Q: How does a small helical binder grip a site where greasy side chains lie among positively charged arginines? The target is ribonuclease VapC from Streptomyces, and the binder has 83 residues.

Target sequence: MRYLADTSAVWRLLRRQVGDPWPQRVSQGLVSLCPPVEAELMPALRADRDHEPFFTMLGQTFGWVPALEDPWPRIIDVQRELVRIGHHRGPSPIDILIALTARQHRLTVLHVDDDFGSIAKVCPDIAMMRLQPVDGRAPGS

Starting binder: GYDAFEILVKNVFPAVESEDDVDRYDRLLRIFEDNDDPDYIEEQLAILRAKHAEAEAQGNALAAILAEKLIERKEKRLAKARA

Predicted complex (target, then binder):
């Protein structure tokens, strides 16, 4: 089984804030990123010169898949379905793009965000997995 | 390597060429400070102490300073996590 990590899931995986079997799955190359997630990670950097070492490390840690092409009509269709069930104010267009990208590549979305639960209600064909943080010490954020 | 902290350490330590690099990489590695699990901090300390010993053996003063900064901060975090 192969996975596409949402931005919040990337941070949990990088920081070892999830337990077995996730460290092994990451080291086996089973977890990928995509361009919308990479764009959301950029604000964590303090300066432009941090970009190369950070993204080099990401490329050594995770796989990579391209984003869904021509996504906007499909994103809008998903937003319409979210309106129908009253959940349209939660998921961002970027969350929807990540989920649709996962569907295109037959990947399971890894997340820690209730908004992906809302997307799954209107897109039941997209596999989702909520990460469980490792508890007991001092969870990161 | 399987651990993102170890990967980043292995990539940046050879690239330290100035005091600006020491400050820059010290700050970049703080992205891993949101996990206070004492076992995780101990794993990070083991990696950093090996880098410190390597830098000392090579006479690489800048790399040794970077390792010392990171070790000192993580030892403080470890003490807080155990308190």
């Amino acid at each position: 089984m192969r996975y596409l990590a949402d931005t919040s899931a990337v941070w949990r995986l990088l920081r070892r804030q999830v337990g077995d079997p996730w460290p092994q799955r990451v080291s086996q190359g089973l977890v990928s990123l995509c361009p919308p997630v990479e764009a959301e990670l950029m604000p964590a950097l303090r300066a432009d010169r941090d970009h190369e070492p950070f993204f080099t490390m990401l490329g050594q840690t995770f796989g990579w898949v391209p984003a869904l092409e021509d996504p906007w009509p499909r994103i809008i269709d998903v937003q319409r379905e979210l309106v129908r069930i009253g959940h349209h104010r939660g998921p961002s267009p970027i969350d929807i793009l990540i989920a649709l990208t996962a569907r295109q590549h037959r990947l399971t979305v890894l997340h820690v965000d209730d908004d992906f639960g809302s997307i799954a209600k209107v897109c039941p064909d997209i596999a989702m997995m909520r990460l469980q943080p490792v508890d007991g010490r001092a969870p990161g954020s | 390597g399987y651990d993102a902290f170890e990967i980043l350490v292995k990539n940046v330590f050879p690239a330290v060429e100035s005091e600006d690099d020491v400050d820059r990489y010290d700050r970049l590695l703080r992205i891993f400070e949101d996990n206070d699990d004492p076992d995780y901090i101990e794993e990070q300390l083991a990696i950093l102490r090996a880098k410190h010993a390597e830098a000392e053996a090579q006479g690489n003063a800048l790399a040794a300073i970077l390792a010392e900064k990171l070790i000192e901060r993580k030892e403080k975090r470890l003490a807080k996590a155990r308190a």

A: It has to cover nonpolar surface while leaving those charges water or polar partners. Every structure and binding effect here is computed, not measured. Each trial is compared with the parent, the best design up to that point.

Q: How is binding affected by the binder substitutions A4I+R24E+D37T?

A: Very negatively, by prediction, so the starting design remains the parent. There, binder A4 touches target L14, R24 lies against the like-charged target R49, and D37 grazes target R137. Glutamate ought to complement arginine, but the variant cannot be placed reliably, so contacts don't explain the loss.

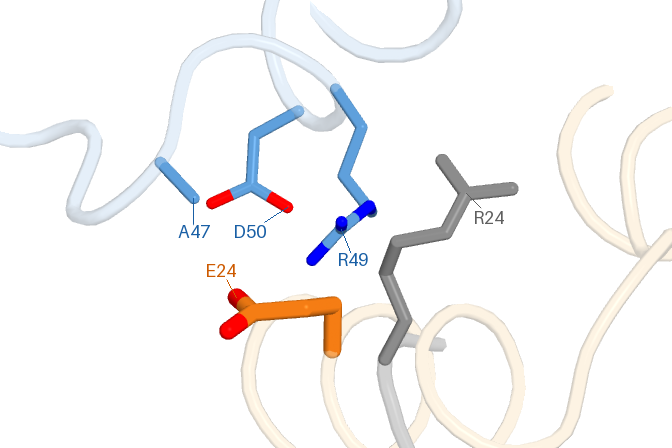
R24E beside target A47, R49 and D50, with the old side chain gray, the new one orange and target residues blue. The close-ups each come from a single predicted structure, whose polar contacts are dashed; some don't hold up in repeat predictions, and the text doesn't count them.

Q: Does L28H+D36N+P38W lose or gain affinity relative to the parent?

A: It loses a great deal of predicted affinity. Binder L28, in helix 2, rests on target P53, whereas histidine only brushes target D50. The new N36 and W38 reach target G136 and R137, but binder A4 leaves target L14. The added contacts apparently cannot replace the lost nonpolar packing.

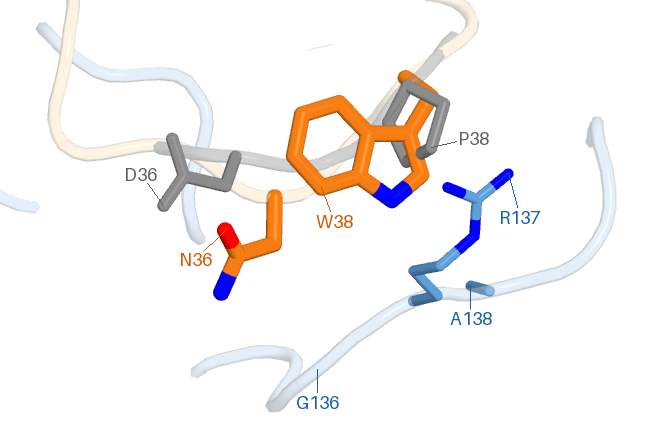
D36N+P38W with target G136, R137 and A138.

Q: Does L8K+Y40R+E43D leave affinity intact?

A: No, predicted affinity drops sharply, and no dependable bound arrangement emerges. In the parent, L8 of helix 1 covers target P53 and M57. On binder helix 3, Y40 lies along target R15 and R16, and E43 forms a salt bridge with the latter. A lysine charge on nonpolar surface is a plausible cost, though it isn't tested alone.

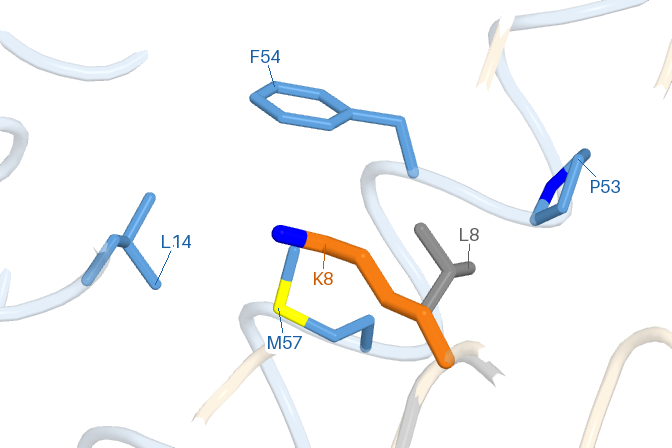
L8K, overlaid on the parent's pose, with target L14, P53, F54 and M57.

Q: What does D3E+A4M+I31Y do to binding?

A: It weakens it greatly in the model. Binder M4 spreads from target L14 to L13, V26, T61 and F62, but E3 loses the aspartate's salt bridge to target R16. In helix 2, Y31 keeps target W11 while trading target F54 for A44 and L45. Larger side chains can evidently touch more without the whole fitting better.

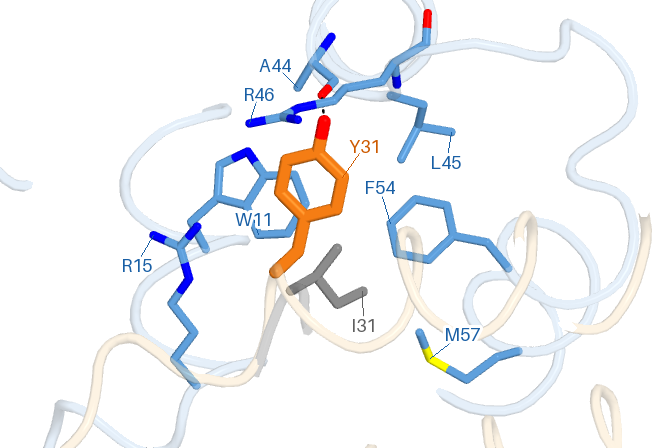
I31Y among target W11, R15, A44, L45 and F54.

Q: Is affinity gained or lost with I31R+F32R+E43K?

A: Lost, by a wide predicted margin. Binder I31 normally meets target W11 and F54, F32 meets target L14, and E43 pairs with target R16. The variant has no trustworthy placement, perhaps because it puts charges on greasy surface and turns an attraction into a repulsion.

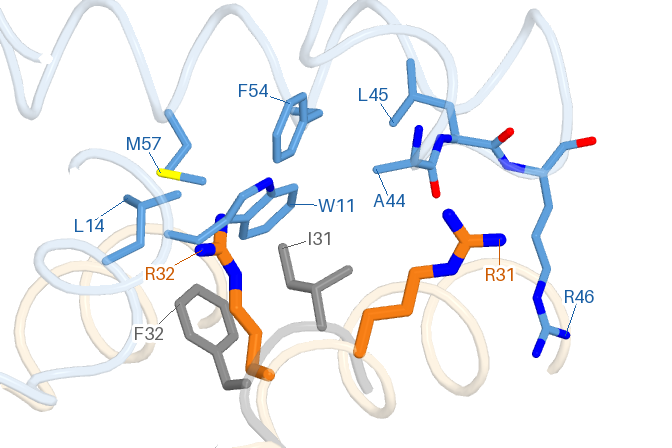
I31R+F32R, overlaid on the parent's pose, with target W11, L14, R46 and F54.

Q: Does affinity hold steady with N11L+R27H?

A: No, predicted affinity actually increases, and this becomes the parent. In binder helix 1, position 11 exchanges a hydrogen bond to target Q60 for packing against target P53, T56 and M57. In helix 2, R27 sits near target R46 and R49, while its mostly neutral replacement rests on R46. Binder D21 also gains a salt bridge to target R49. Better packing, less repulsion or both could be responsible.

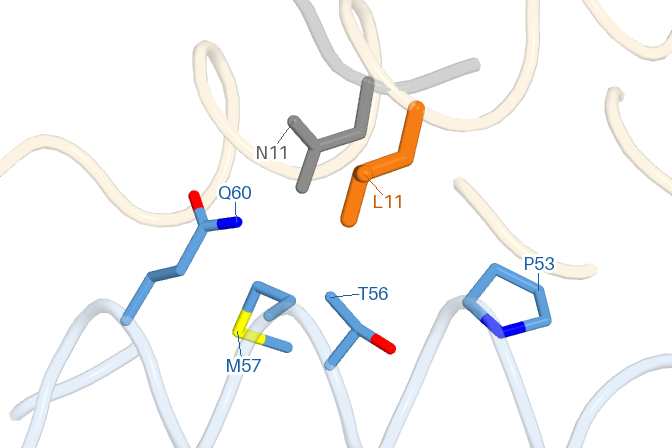
N11L with target P53, T56, M57 and Q60.

Q: How is binding affected by R24K+D37I+D39A?

A: It isn't, really, according to the prediction, so the parent stays. Binder K24 touches target A47 and R49 but still has a like-charged neighbour, now target R46. Binder positions 37 and 39 make no lasting contact before or after.

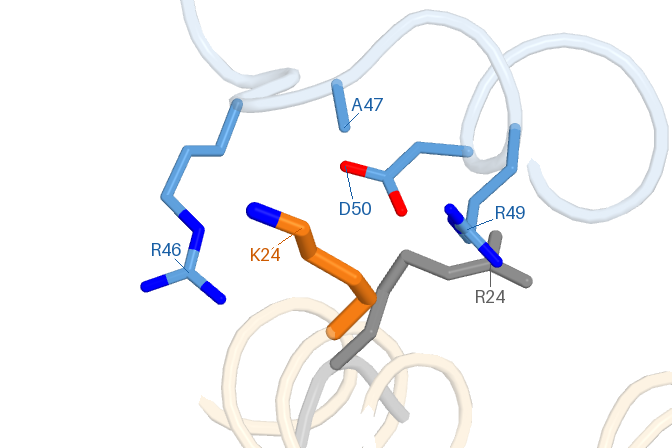
R24K with target R46, A47, R49 and D50.

Q: Does Y25M+F32V+Y40R lose or gain affinity?

A: Neither, as computed, and it isn't carried forward. Binder V32 still reaches target L14, and position 25 gives up only a glancing touch on target P53. Binder R40 brings like charge near target R16, and the salt bridges from binder D34 and E43 disappear. New contacts from binder Y2 to target L13 and R16 may compensate.

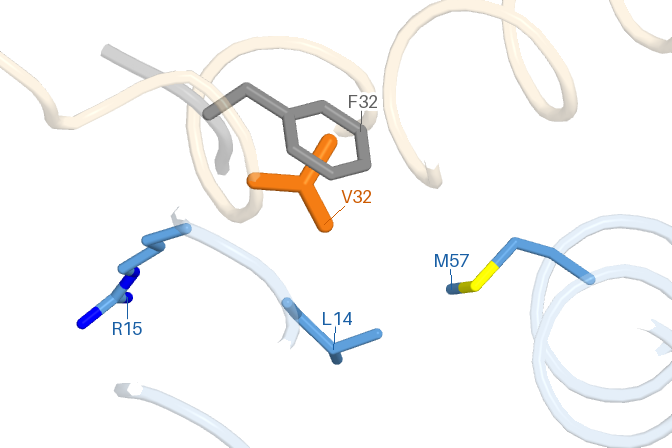
F32V with target L14, R15 and M57.

Q: Is affinity preserved in D21A+L28S+I31V?

A: No, modelled affinity falls steeply. Each substitution shortens a side chain on binder helix 2. A21 has no salt bridge to target R49, S28 no longer reaches target D50, and V31 keeps target W11 but misses F54. Any of these losses could matter.

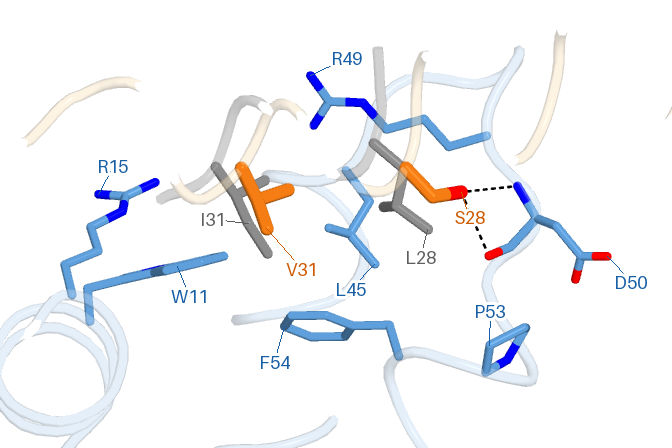
L28S+I31V with target W11, R15, D50, P53 and F54.

Q: How does binding respond to G1S+L28A+F32Y?

A: The predicted effect is strongly negative. Binder position 1 skims target S27 either way, and Y32 keeps target L14 while adding R15. Binder A28 loses target D50, however, and binder D21 and R24 lose their hold on target R49. The leucine may help seat that stretch of helix, though the new tyrosine could also disturb it.

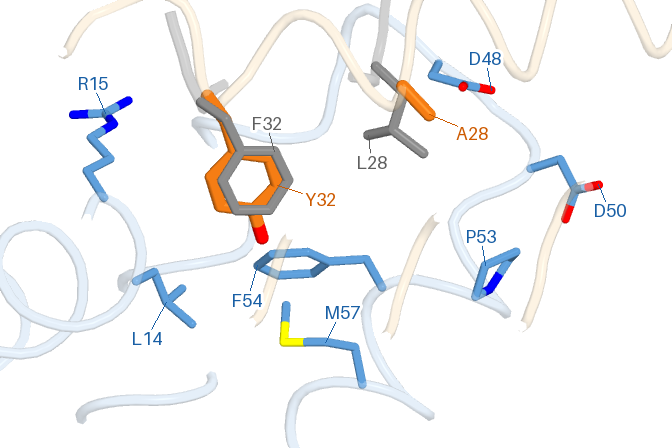
L28A+F32Y with target L14, R15, D50 and P53.

Q: Does affinity rise or fall with P14K+R24H+I47V?

A: It is predicted to rise, making this the new parent. Binder H24 keeps the packing against target R49 without arginine's positive charge, and binder Y25 now meets that residue too. Binder positions 14 and 47 have no steady contact in either form, so relieved repulsion at 24 is the likeliest explanation, although it isn't isolated.

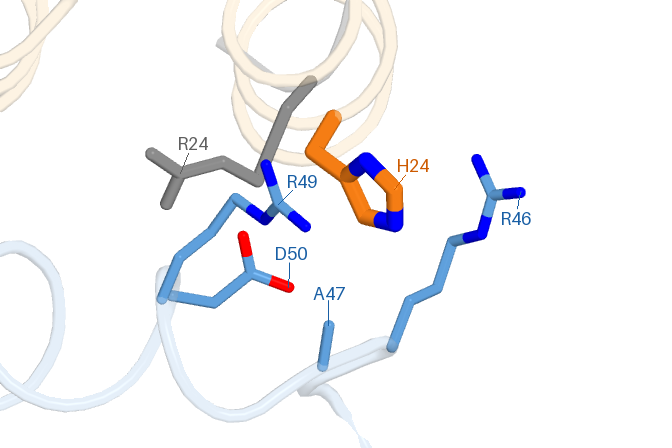
R24H with target R46, A47, R49 and D50.

Q: Does L8M+L28R+F32I leave affinity intact?

A: No, expected affinity drops heavily. The parent sets L8 against target P53 and M57, L28 against target D50, and F32 against target L14. An arginine near that aspartate looks attractive, but the variant's position is too uncertain to show a pairing or identify the culprit.

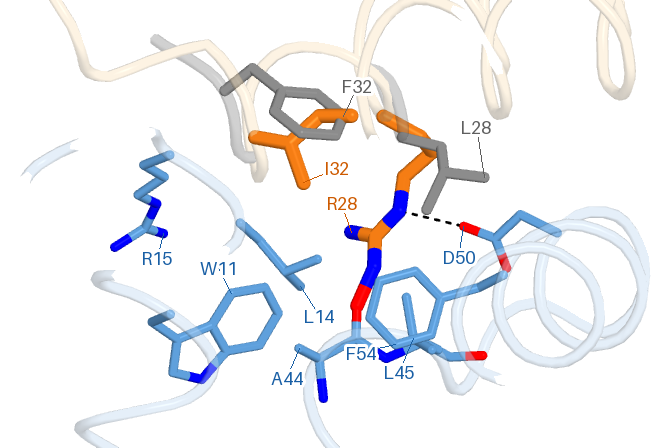
L28R+F32I with target W11, L14, D50 and F54.

Q: What is the effect of L11Q+D26A+A57G on binding?

A: Positive, in the prediction, and this takes over as parent. Binder Q11 keeps target P53 and T56 but releases M57, while binder positions 26 and 57 remain out of steady contact. Elsewhere, binder H24 gains a hydrogen bond to target D50, and Y25 gains one to the backbone of target R49. Helix 2 may settle better, but the contacts don't reveal which substitution causes that.

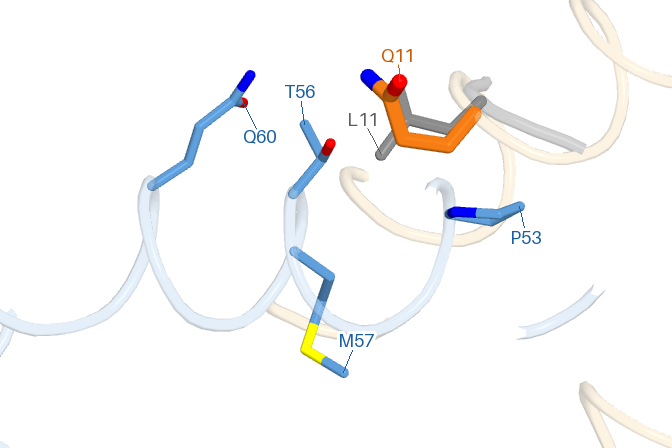
L11Q with target P53, T56, M57 and Q60.

Q: Does H27E+F32D+Y40D gain or lose against that parent?

A: It loses much of its predicted affinity, and no convincing complex forms. Acids might seem suited to an arginine-rich site, but binder H27 lies against target R46, and Y40 against target R15 and R16, and arginine offers packing surface as well as charge. Binder D32 would also face the nonpolar target L14, probably a poor match.

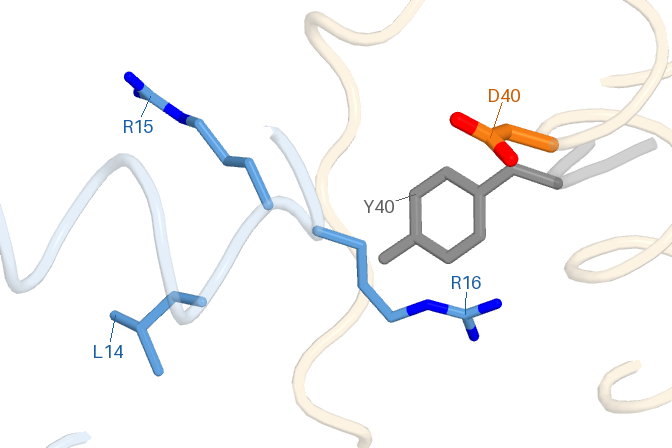
Y40D, overlaid on the parent's pose, with target L14, R15 and R16.

Q: Is affinity unchanged by H24R+H27G+V47T?

A: No, computed affinity drops. Binder R24 loses the hydrogen bond to target D50 and restores like charge beside target R49. Binder G27, lacking a side chain, hardly reaches target R46. Binder position 47 stays off the interface.

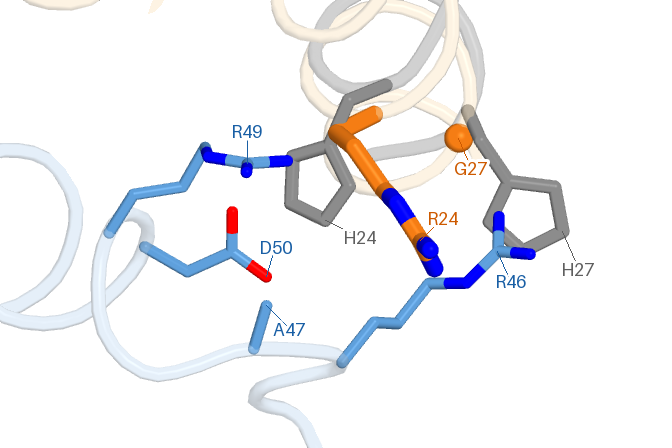
H24R+H27G with target R46, A47, R49 and D50.

Q: And how is binding affected by H24R+H27G+A64V?

A: Negatively again, in the model. The same contacts change, and binder position 64, in helix 4, has no steady hold on the target either way. That points to the shared pair of substitutions, without separating one from the other.

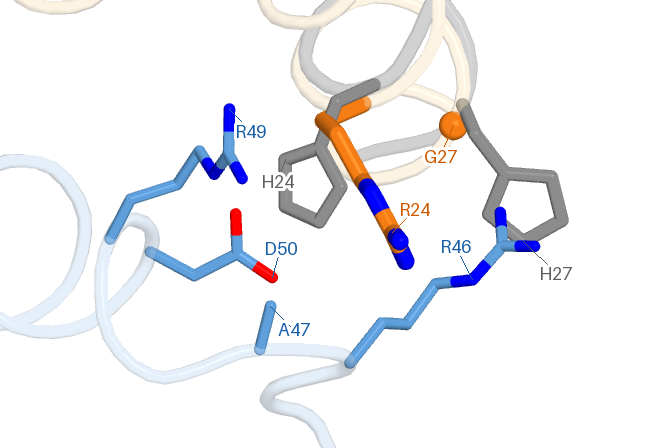
H24R+H27G in this variant, beside target R46, A47, R49 and D50.

Q: Does Y2M+Y25R+N35Y lose or gain affinity?

A: It loses predicted affinity. Binder Y2, in a loop, hydrogen-bonds to the backbone of target L13 and nestles against target L13, R16, P23 and V26, while Y25 holds target R49. Neither replacement keeps a steady contact. Binder Y35 touches target R16, Q17 and V134 but lacks the asparagine's hydrogen bonds to the backbone of target R15 and R16. Each substitution thus removes bonding to the target's backbone, which may explain the decline.

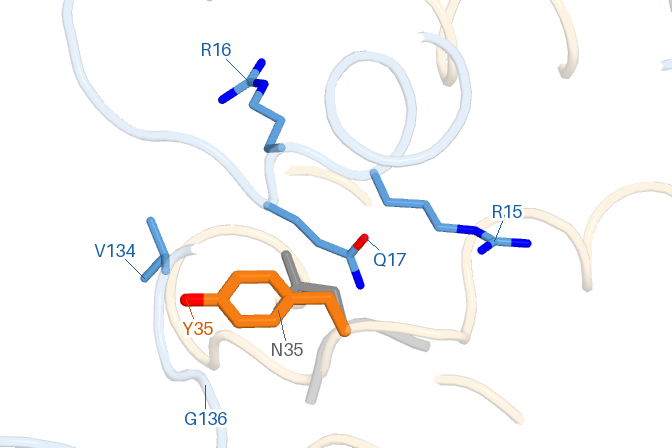
N35Y with target R15, R16, Q17 and V134.

Q: Which design comes out best overall?

A: The parent formed by L11Q+D26A+A57G. Relative to the start it carries N11Q+P14K+R24H+D26A+R27H+I47V+A57G, and it is predicted to bind far better, with a confidently modelled interface.

Final binder: GYDAFEILVKQVFKAVESEDDVDHYAHLLRIFEDNDDPDYIEEQLAVLRAKHAEAEGQGNALAAILAEKLIERKEKRLAKARA

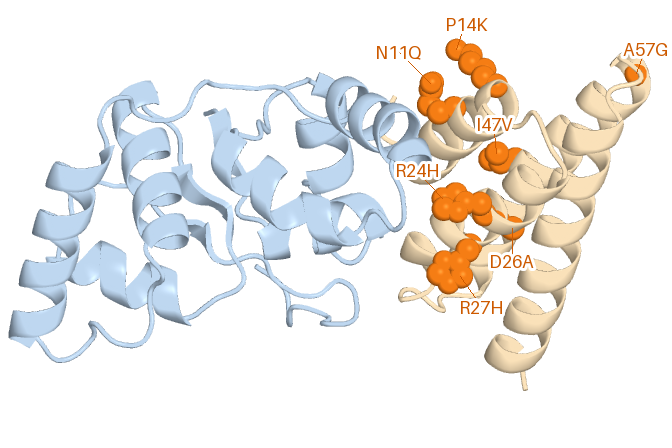
The final complex, with the target pale blue, the binder pale orange and side chains that differ from the start as orange spheres.

Q: What does this target want from a binder?

A: The predictions favor a nonpolar centre, with binder L8 on target P53 and M57, I31 on target W11 and F54, and A4 and F32 on target L14. Valine at binder 32 is tolerated in one combination. Every variant replacing binder L8, L28 or I31 fares far worse, though always with other substitutions present. At binder 11, leucine and glutamine both appear in improved designs, lying against target P53 and T56.

Beside target R46 and R49, the predictions favor histidines at binder 24 and 27 over arginines, with binder D20 and D21 supplying salt bridges. They also favor keeping binder Y2, Y25 and N35, which hydrogen-bond to the target's backbone. They argue against charging the nonpolar centre, shortening binder L28 or I31, and assuming that an acid will help wherever the target has an arginine.